Scientist: What surface does this nanobody cover on its target, an archaeal BFD-like [2Fe-2S]-binding domain-containing protein?

The target: MTSTVKVNMRVCDKKCRITATHKENGDLIEIVSDCSKLQKMGEDLKEVSSDDIMDVYHSRIMSPEVRGNVCFECLAVPAVFNAAWLEEGMISKNLARKSGSNSVEFDEL

The starting nanobody: EVQLVESGGRLVRTGGSLRLSCAASGFISDILIMGWFRQAPGKEREVVAAITVDRGLTWHADSVKGRFTISRDNAKNTVYLQMNSLKPEDTAVYYCAAIRNGNIRRSSVDYWGQGTQVTVSS

The predicted pose of the binder on its target:
């Protein structure tokens, strides 16, 4: 039982696939990316606890130790939350399926 | 369309234990998270514990970790809060809450119960 989200960072031409797998005290996290910064984050974030998932303001996912040099604008960090939330049933699966994705789009420049 | 009914609040002494119950009824199929909040006199309502309906993942605020335990009986659509080692600062009205969008922030609660008073005496 797993949930997967994909990130496509067009500005830097990098992609990321994040998989969350339910376990007794949280989720196992797998980050697969062609971005070396996200690969390093993935080495430091193999699992997340219920605190990391449900208390976003104190989550290790947002910590300097875990993020390292990951770019602030990178959508992969919030994508870790979305993968875990989807796996834990904190996002409606019907709404996720219907919506397909969230995006930040450059507009009138 | 969703009713939440709390029970179990009462006066207890410091160090005592108490179990709160919250029965959910009505159109509950879209509820993703249930939880407990509390409001002490003169303070804002704060989240105490939460549980996901699907996977049963639990979370507890730091002030109650190790003393309070949230649980859920899926067959009865009932959420419990087991409260041990009670302190005078736990005195509050305890509210059951239900959330449809998977967000435990106060502003995102979709349904509230009417509350049950817990008073912890010295």
């Amino acid at each position: 039982m797993t949930s997967t989200v994909k990130v496509n960072m067009r500005v830097c031409d990098k992609k990321c696939r994040i998989t969350a797998t339910h376990k007794e005290n949280g989720d196992l996290i797998e980050i697969v990316s062609d971005c070396s910064k996200l690969q390093k984050m993935g080495e430091d974030l193999k699992e997340v606890s219920s605190d990391d998932i449900m208390d976003v303001y104190h989550s290790r996912i947002m910590s300097p130790e875990v993020r390292g040099n990951v770019c602030f604008e990178c959508l992969a960090v919030p994508a870790v939350f979305n993968a875990a939330w989807l796996e834990e049933g904190m996002i409606s699966k019907n709404l996720a399926r219907k919506s397909g994705s969230n995006s930040v789009e450059f507009d009138e420049l | 369309e969703v009713q939440l009914v709390e029970s179990g609040g009462r006066l207890v002494r410091t160090g005592g234990s108490l179990r709160l119950s919250c029965a959910a009824s009505g159109f509950i199929s879209d509820i993703l998270i249930m939880g407990w909040f509390r409001q002490a006199p003169g303070k804002e309502r704060e989240v105490v514990a939460a549980i996901t309906v699907d996977r049963g993942l639990t979370w507890h605020a730091d002030s109650v970790k190790g003393r309070f335990t949230i649980s859920r009986d899926n067959a009865k659509n009932t959420v419990y809060l087991q409260m041990n080692s009670l302190k005078p600062e736990d005195t509050a009205v305890y509210y059951c809450a239900a959330i449809r969008n998977g967000n435990i922030r106060r502003s995102s609660v979709d349904y509230w119960g009417q509350g049950t008073q817990v008073t912890v005496s010295s």

Colleague: A patch of helices and loops where hydrophobic I53, M54, M90 and I91 lie among acidic D51, D55, E87 and E88. The binder starts out meeting it mainly through CDR1 and CDR2. Numbering is sequential along each chain, not an antibody scheme. All structures and effects of substitutions are computed, not measured.

Scientist: What does L57H in the binder's CDR2 do?

Colleague: Predicted binding is greatly reduced. The leucine nestles among target N25, S50, I53, M54 and E88, whereas the mutant has no reliable pose. Polar histidine probably suits that partly hydrophobic site badly.

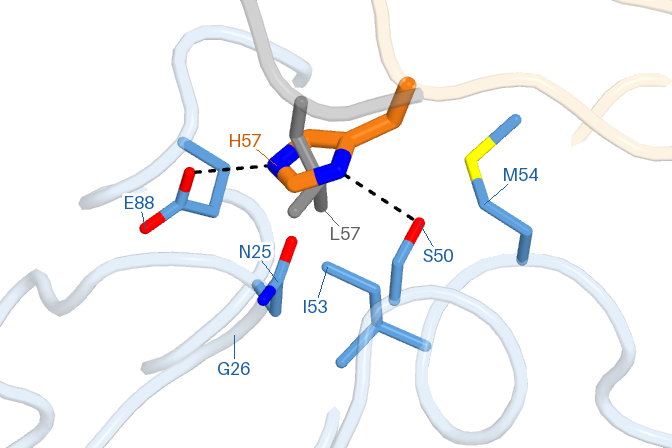
L57H near target I53, M54 and E88, with the old side chain gray, the new one orange and target residues blue. In every panel, a dashed line is a polar contact in that particular model; only those that persist from model to model count as bonds in the text.

Scientist: And L32Y+N101G, in CDR1 and CDR3?

Colleague: It is a poorer predicted binder. L32 lies against target M90, I91 and S92, and tyrosine keeps only S92. Position 101 grazes target M90 either way. The lost hydrophobic packing may outweigh a new salt bridge from binder R105 to target D55.

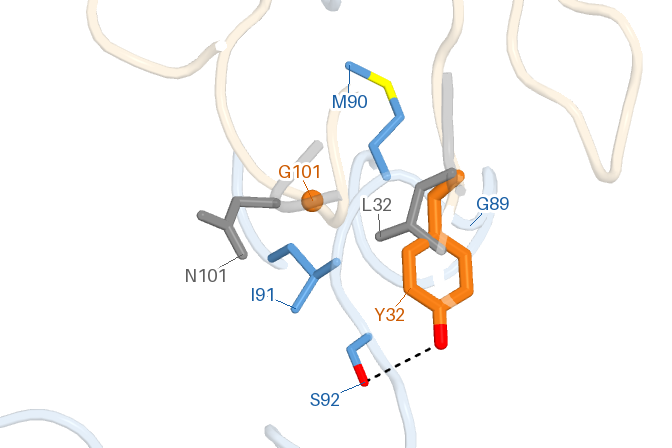
L32Y+N101G beside target M90, I91 and S92.

Scientist: What about R55G+L57M in CDR2?

Colleague: Predicted binding is reduced. Glycine gives up arginine's salt bridge and hydrogen bond to target E87, and its packing with M1, H22 and E88. Methionine keeps most of leucine's neighbors, trading target N25 for G26. Either substitution could be responsible.

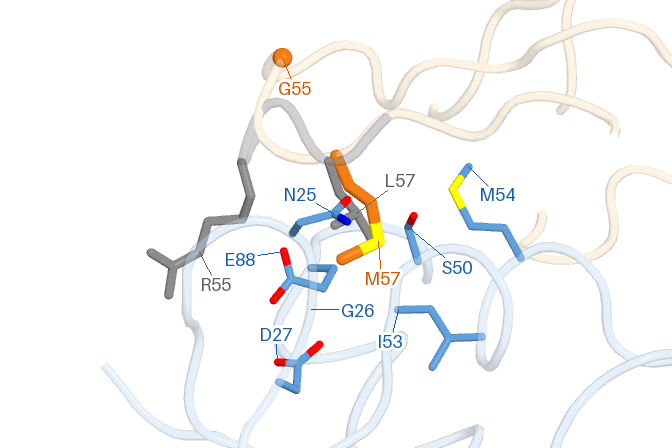
R55G+L57M with target N25, G26, M54 and E88.

Scientist: How does L32Y+R55D fare?

Colleague: It is a far poorer predicted binder, and cannot be placed with confidence. Aspartate brings negative charge toward target E87 and E88, so repulsion may add to any cost of the tyrosine.

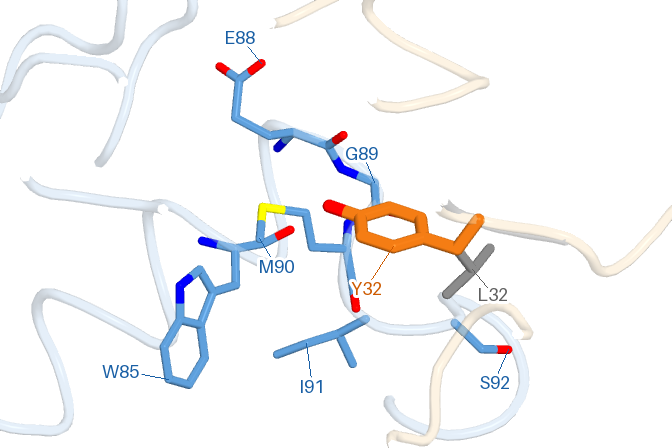
L32Y laid onto the earlier design's pose, near target M90, I91 and S92.

Scientist: And L32H alone?

Colleague: That reduces predicted binding. Histidine touches target S92 but loses M90 and I91, and binder L57 loses target I53. This suggests that leucine's nonpolar contact with the loop matters.

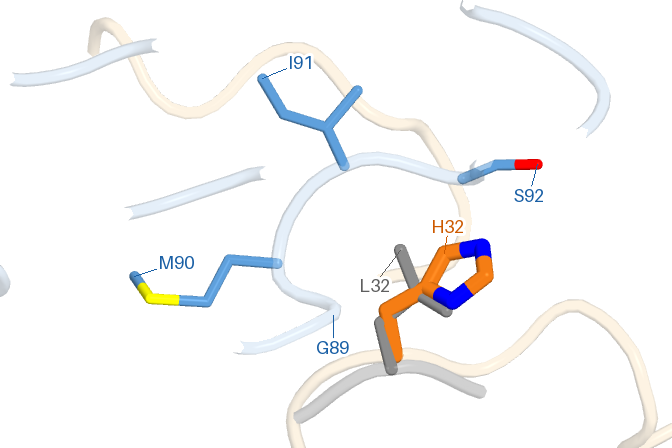
L32H beside target G89, M90, I91 and S92.

Scientist: What happens with L32S+T52N?

Colleague: Predicted binding is sharply reduced, with no dependable pose. Both L32 and CDR2's T52 originally rest on target M90. Serine and asparagine probably offer that methionine too little nonpolar surface.

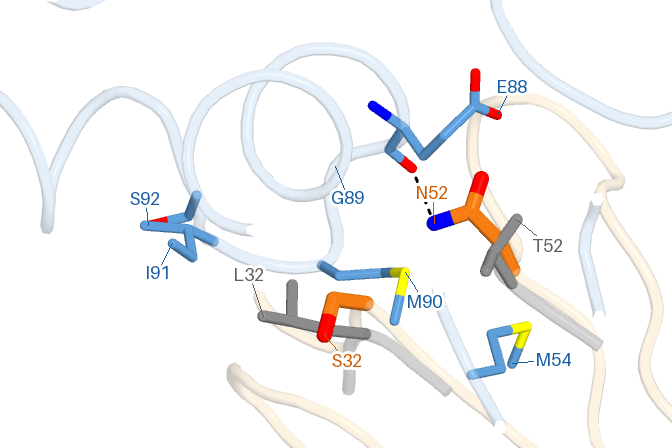
L32S+T52N around target M54, M90 and I91.

Scientist: What about G102V in CDR3?

Colleague: Predicted binding is essentially unchanged. Glycine only brushes target M90, while valine packs against it and W85. Binder T52 and D54 also gain target M54 and G89, respectively. The contacts don't explain why this brings no benefit, and the starting design remains the running best.

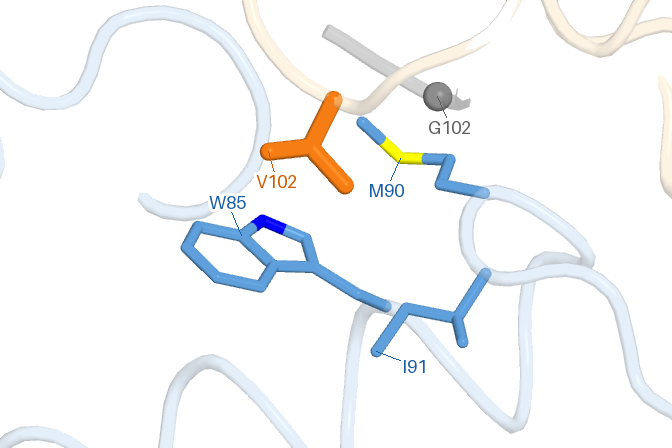
G102V with target W85, M90 and I91.

Scientist: And L32Y+W59S?

Colleague: This mutant is a much poorer predicted binder, with an uncertain pose. W59 in CDR2 hydrogen-bonds to target D51 and lies across D51, M54 and D55. Serine is too small to replace that ring, though the tyrosine may share the blame.

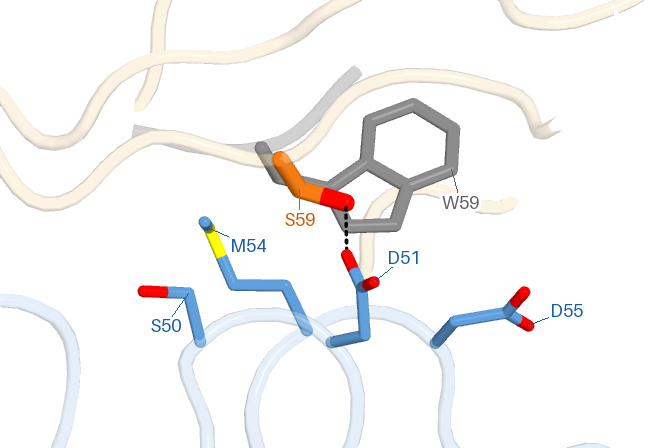
W59S facing target S50, D51, M54 and D55.

Scientist: How about L32Y+R55N?

Colleague: Predicted binding is reduced. Tyrosine hydrogen-bonds to target S92 and touches G89, but leaves M90 and I91. Asparagine loses the salt bridge, yet hydrogen-bonds to target E88 and the E87 backbone. Binder L57 also loses target I53. The drop is smaller than with L32Y+R55D, suggesting that position 55 tolerates a neutral side chain better than an acidic one.

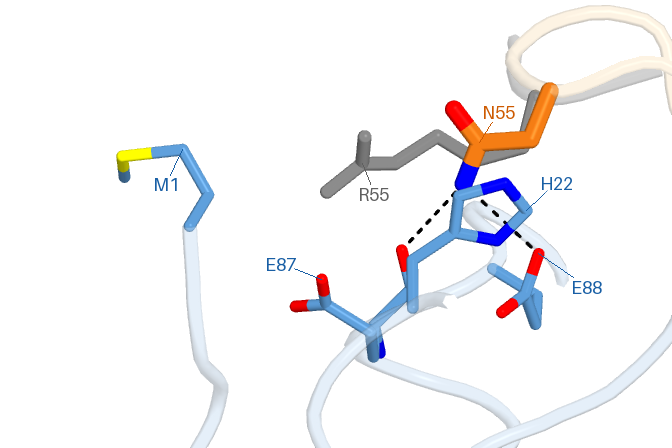
R55N near target H22, E87 and E88.

Scientist: What does T52I+L57A do?

Colleague: It makes a poorer predicted binder. Isoleucine touches target M54 as well as M90, but alanine makes no lasting contact, and binder T58 loses its backbone hydrogen bond to target S50. Gains elsewhere, including a salt bridge from binder R55 to target E88, apparently cannot replace the leucine.

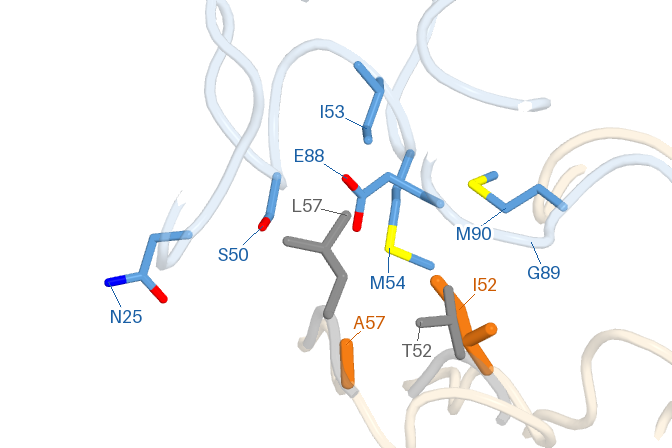
T52I+L57A among target S50, I53, M54 and M90.

Scientist: And L32I+T52N?

Colleague: Predicted binding is greatly reduced, and no trustworthy pose shows what becomes of the packing on target M90. Both mutants with T52N fare this way, which casts suspicion on asparagine, but neither isolates it.

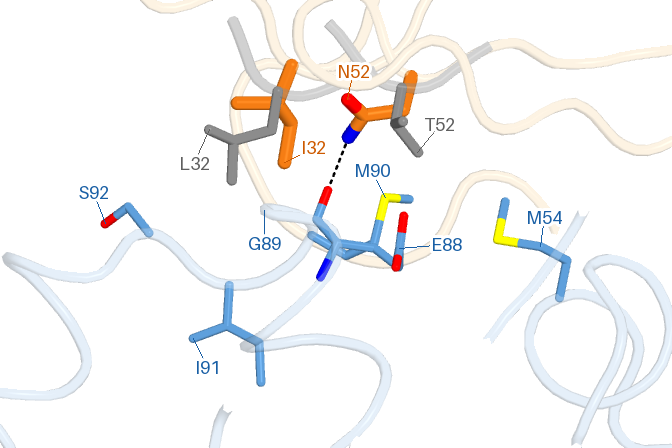
L32I+T52N near target M90, I91 and S92.

Scientist: What about T58F in CDR2?

Colleague: Predicted binding is improved, and this becomes the running best. Position 58 keeps its backbone hydrogen bond to target S50, adds another to N25 and now packs against N25. Binder W59 also reaches target S50. The larger residue plausibly seats this edge of CDR2 more snugly.

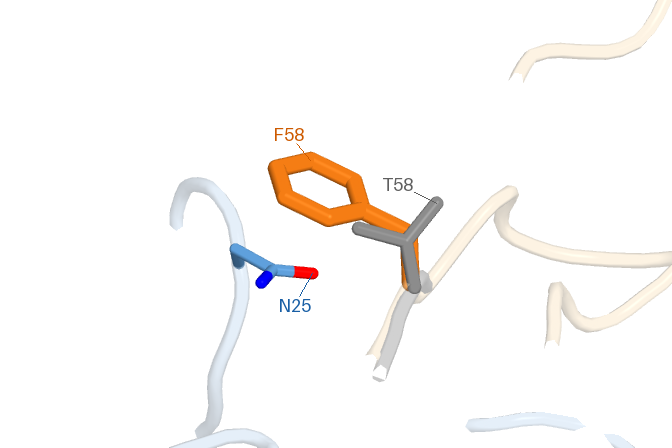
T58F beside target N25.

Scientist: On that background, what does N101D do?

Colleague: Predicted binding stays about the same. A glancing contact with target M90 gives way to packing on L95, while binder W59 loses target S50. These may offset each other, and the substitution is not kept.

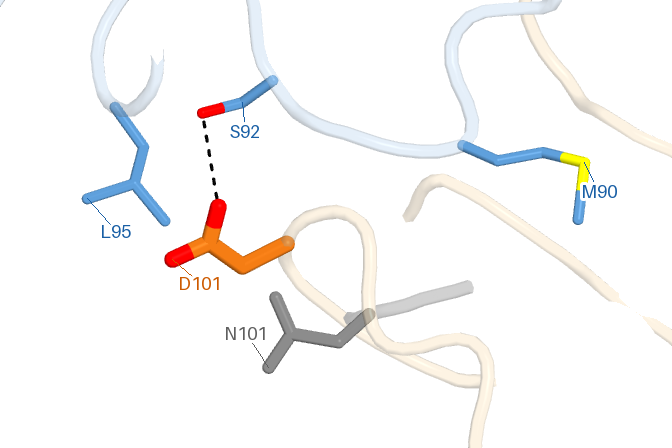
N101D with target M90, S92 and L95.

Scientist: And R55T+R106E?

Colleague: It is a better predicted binder, so both substitutions carry forward. Threonine gives up the bonds to target E87 and hydrogen-bonds to E88, still touching H22. The salt bridge thus appears dispensable. Position 106 in CDR3 has no stable contact before or after, and the contacts don't settle which substitution helps.

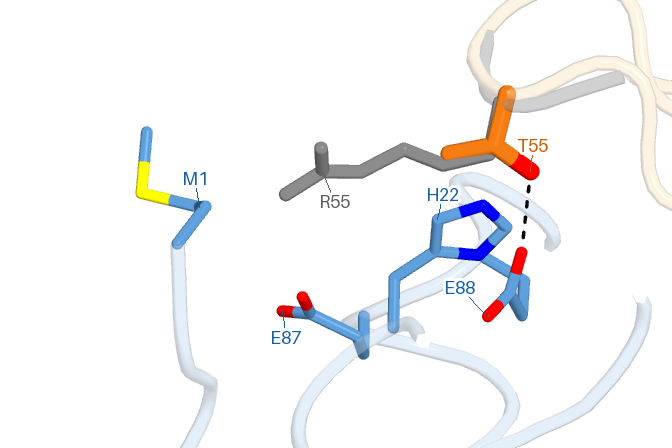
R55T near target H22, E87 and E88.

Scientist: How does I99G+R105Y in CDR3 fare?

Colleague: It improves predicted binding, and both join the running best. Arginine only skims target Y57, whereas tyrosine packs against it and hydrogen-bonds to target D55 and the V56 backbone. Binder I104 gains target D55, binder D54 gains target G89, and binder I33 shifts from target M90 to M54, though contacts with target S92 and S50 lapse at binder L32 and W59. Tyrosine's ring and hydroxyl seem well suited here, but position 99, without lasting contacts itself, might help by reshaping the loop.

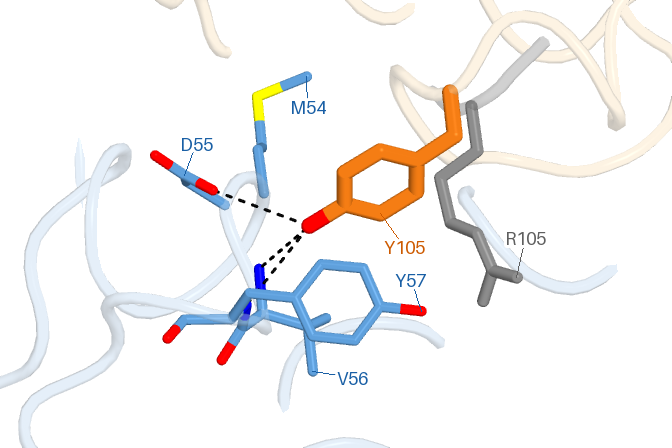
R105Y beside target D55, V56 and Y57.

Scientist: What about T55H+Y105M?

Colleague: Predicted binding is reduced. Histidine keeps a hydrogen bond to target E88 and adds contacts with H22 and E87. Methionine, lacking ring and hydroxyl, loses tyrosine's hydrogen bonds and scarcely reaches target Y57. Binder I33 and I104 also lose target M54 and D55, respectively. The contacts point to Y105M, although it isn't isolated.

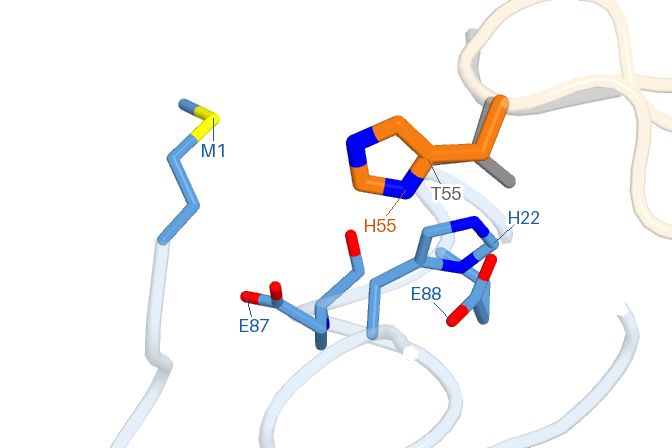
T55H with target H22, E87 and E88.

Scientist: And L32R+L57S?

Colleague: That is a far poorer predicted binder. Arginine keeps target M90 and hydrogen-bonds to the G89 backbone, but loses I91. Serine replaces all of L57's packing with a hydrogen bond to target E88. Binder D54 loses a salt bridge to target K93, and binder W59 its hydrogen bond to target D51. The new polar bonds seem a poor trade for hydrophobic packing.

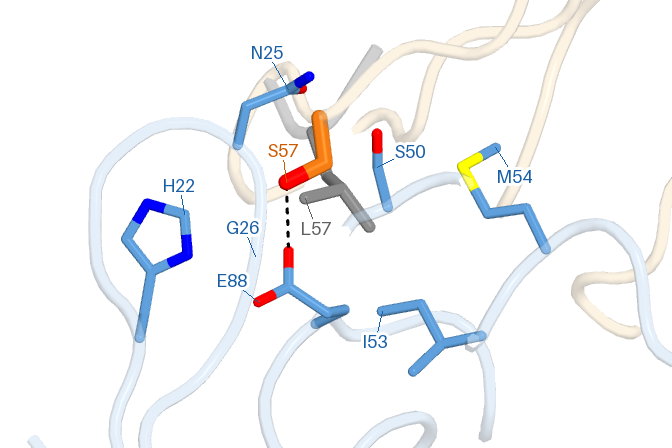
L57S among target N25, I53, M54 and E88.

Scientist: What does T55R+L57M do?

Colleague: Predicted binding is reduced, so the running best stands. Arginine regains the salt bridge to target E87 but lacks threonine's hydrogen bond to E88. Methionine keeps leucine's neighbors and adds target G26. The contacts offer no clear cause, though two more flexible side chains may cost more to hold in place.

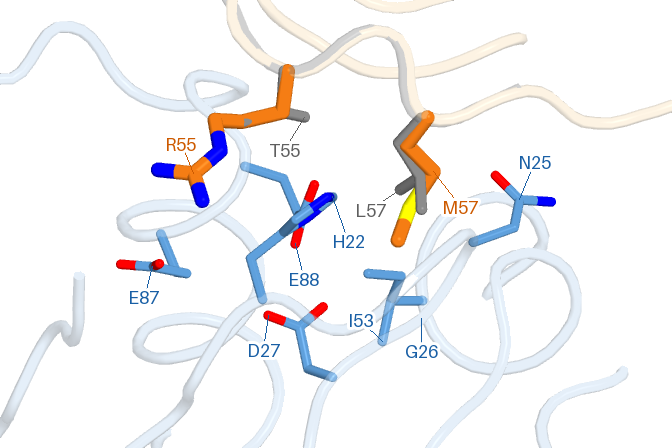
T55R+L57M near target G26, I53, E87 and E88.

Scientist: Which design is best overall?

Colleague: The one carrying R55T+T58F+I99G+R105Y+R106E, a far better predicted binder than the start, with a confidently modelled interface.

Its sequence: EVQLVESGGRLVRTGGSLRLSCAASGFISDILIMGWFRQAPGKEREVVAAITVDTGLFWHADSVKGRFTISRDNAKNTVYLQMNSLKPEDTAVYYCAAGRNGNIYESSVDYWGQGTQVTVSS

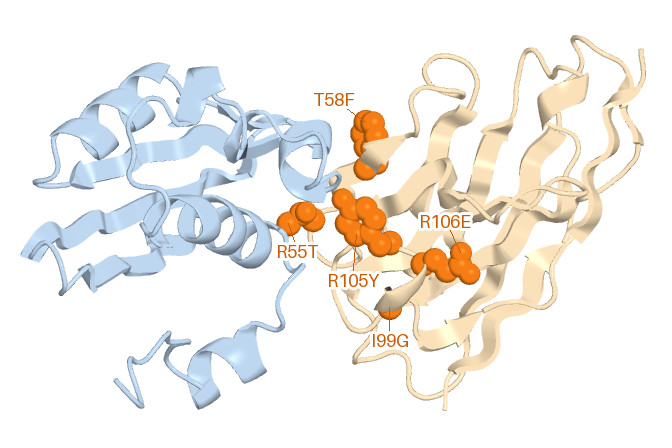
The whole final complex, target pale blue and binder pale orange, with side chains that differ from the start as orange spheres.

Scientist: So what does this target want from a binder?

Colleague: The predictions favor hydrophobic packing around its M54 and M90. That means binder L57 against target I53 and M54, binder W59 across target D51, M54 and D55, and binder L32 and T52 on target M90.

Around this core, they favor aromatic residues, with binder F58 by target N25 and binder Y105 by target D55 and Y57. They also favor a small, neutral hydrogen-bonding residue at binder 55, facing target E88. T55 and Y105 each arrive with a partner substitution, so their individual credit is less certain. Salt bridges from binder D54 and framework K65 to target K93 and D51, respectively, complete the rim.

The predictions argue against small or polar residues at binder 57, aromatic or polar ones at 32, and acid at 55. More tentatively, they disfavor asparagine at 52 and removing the rings at 59 or 105. Extra contacts alone do not ensure better predicted binding, especially when they come at the expense of the leucines' packing.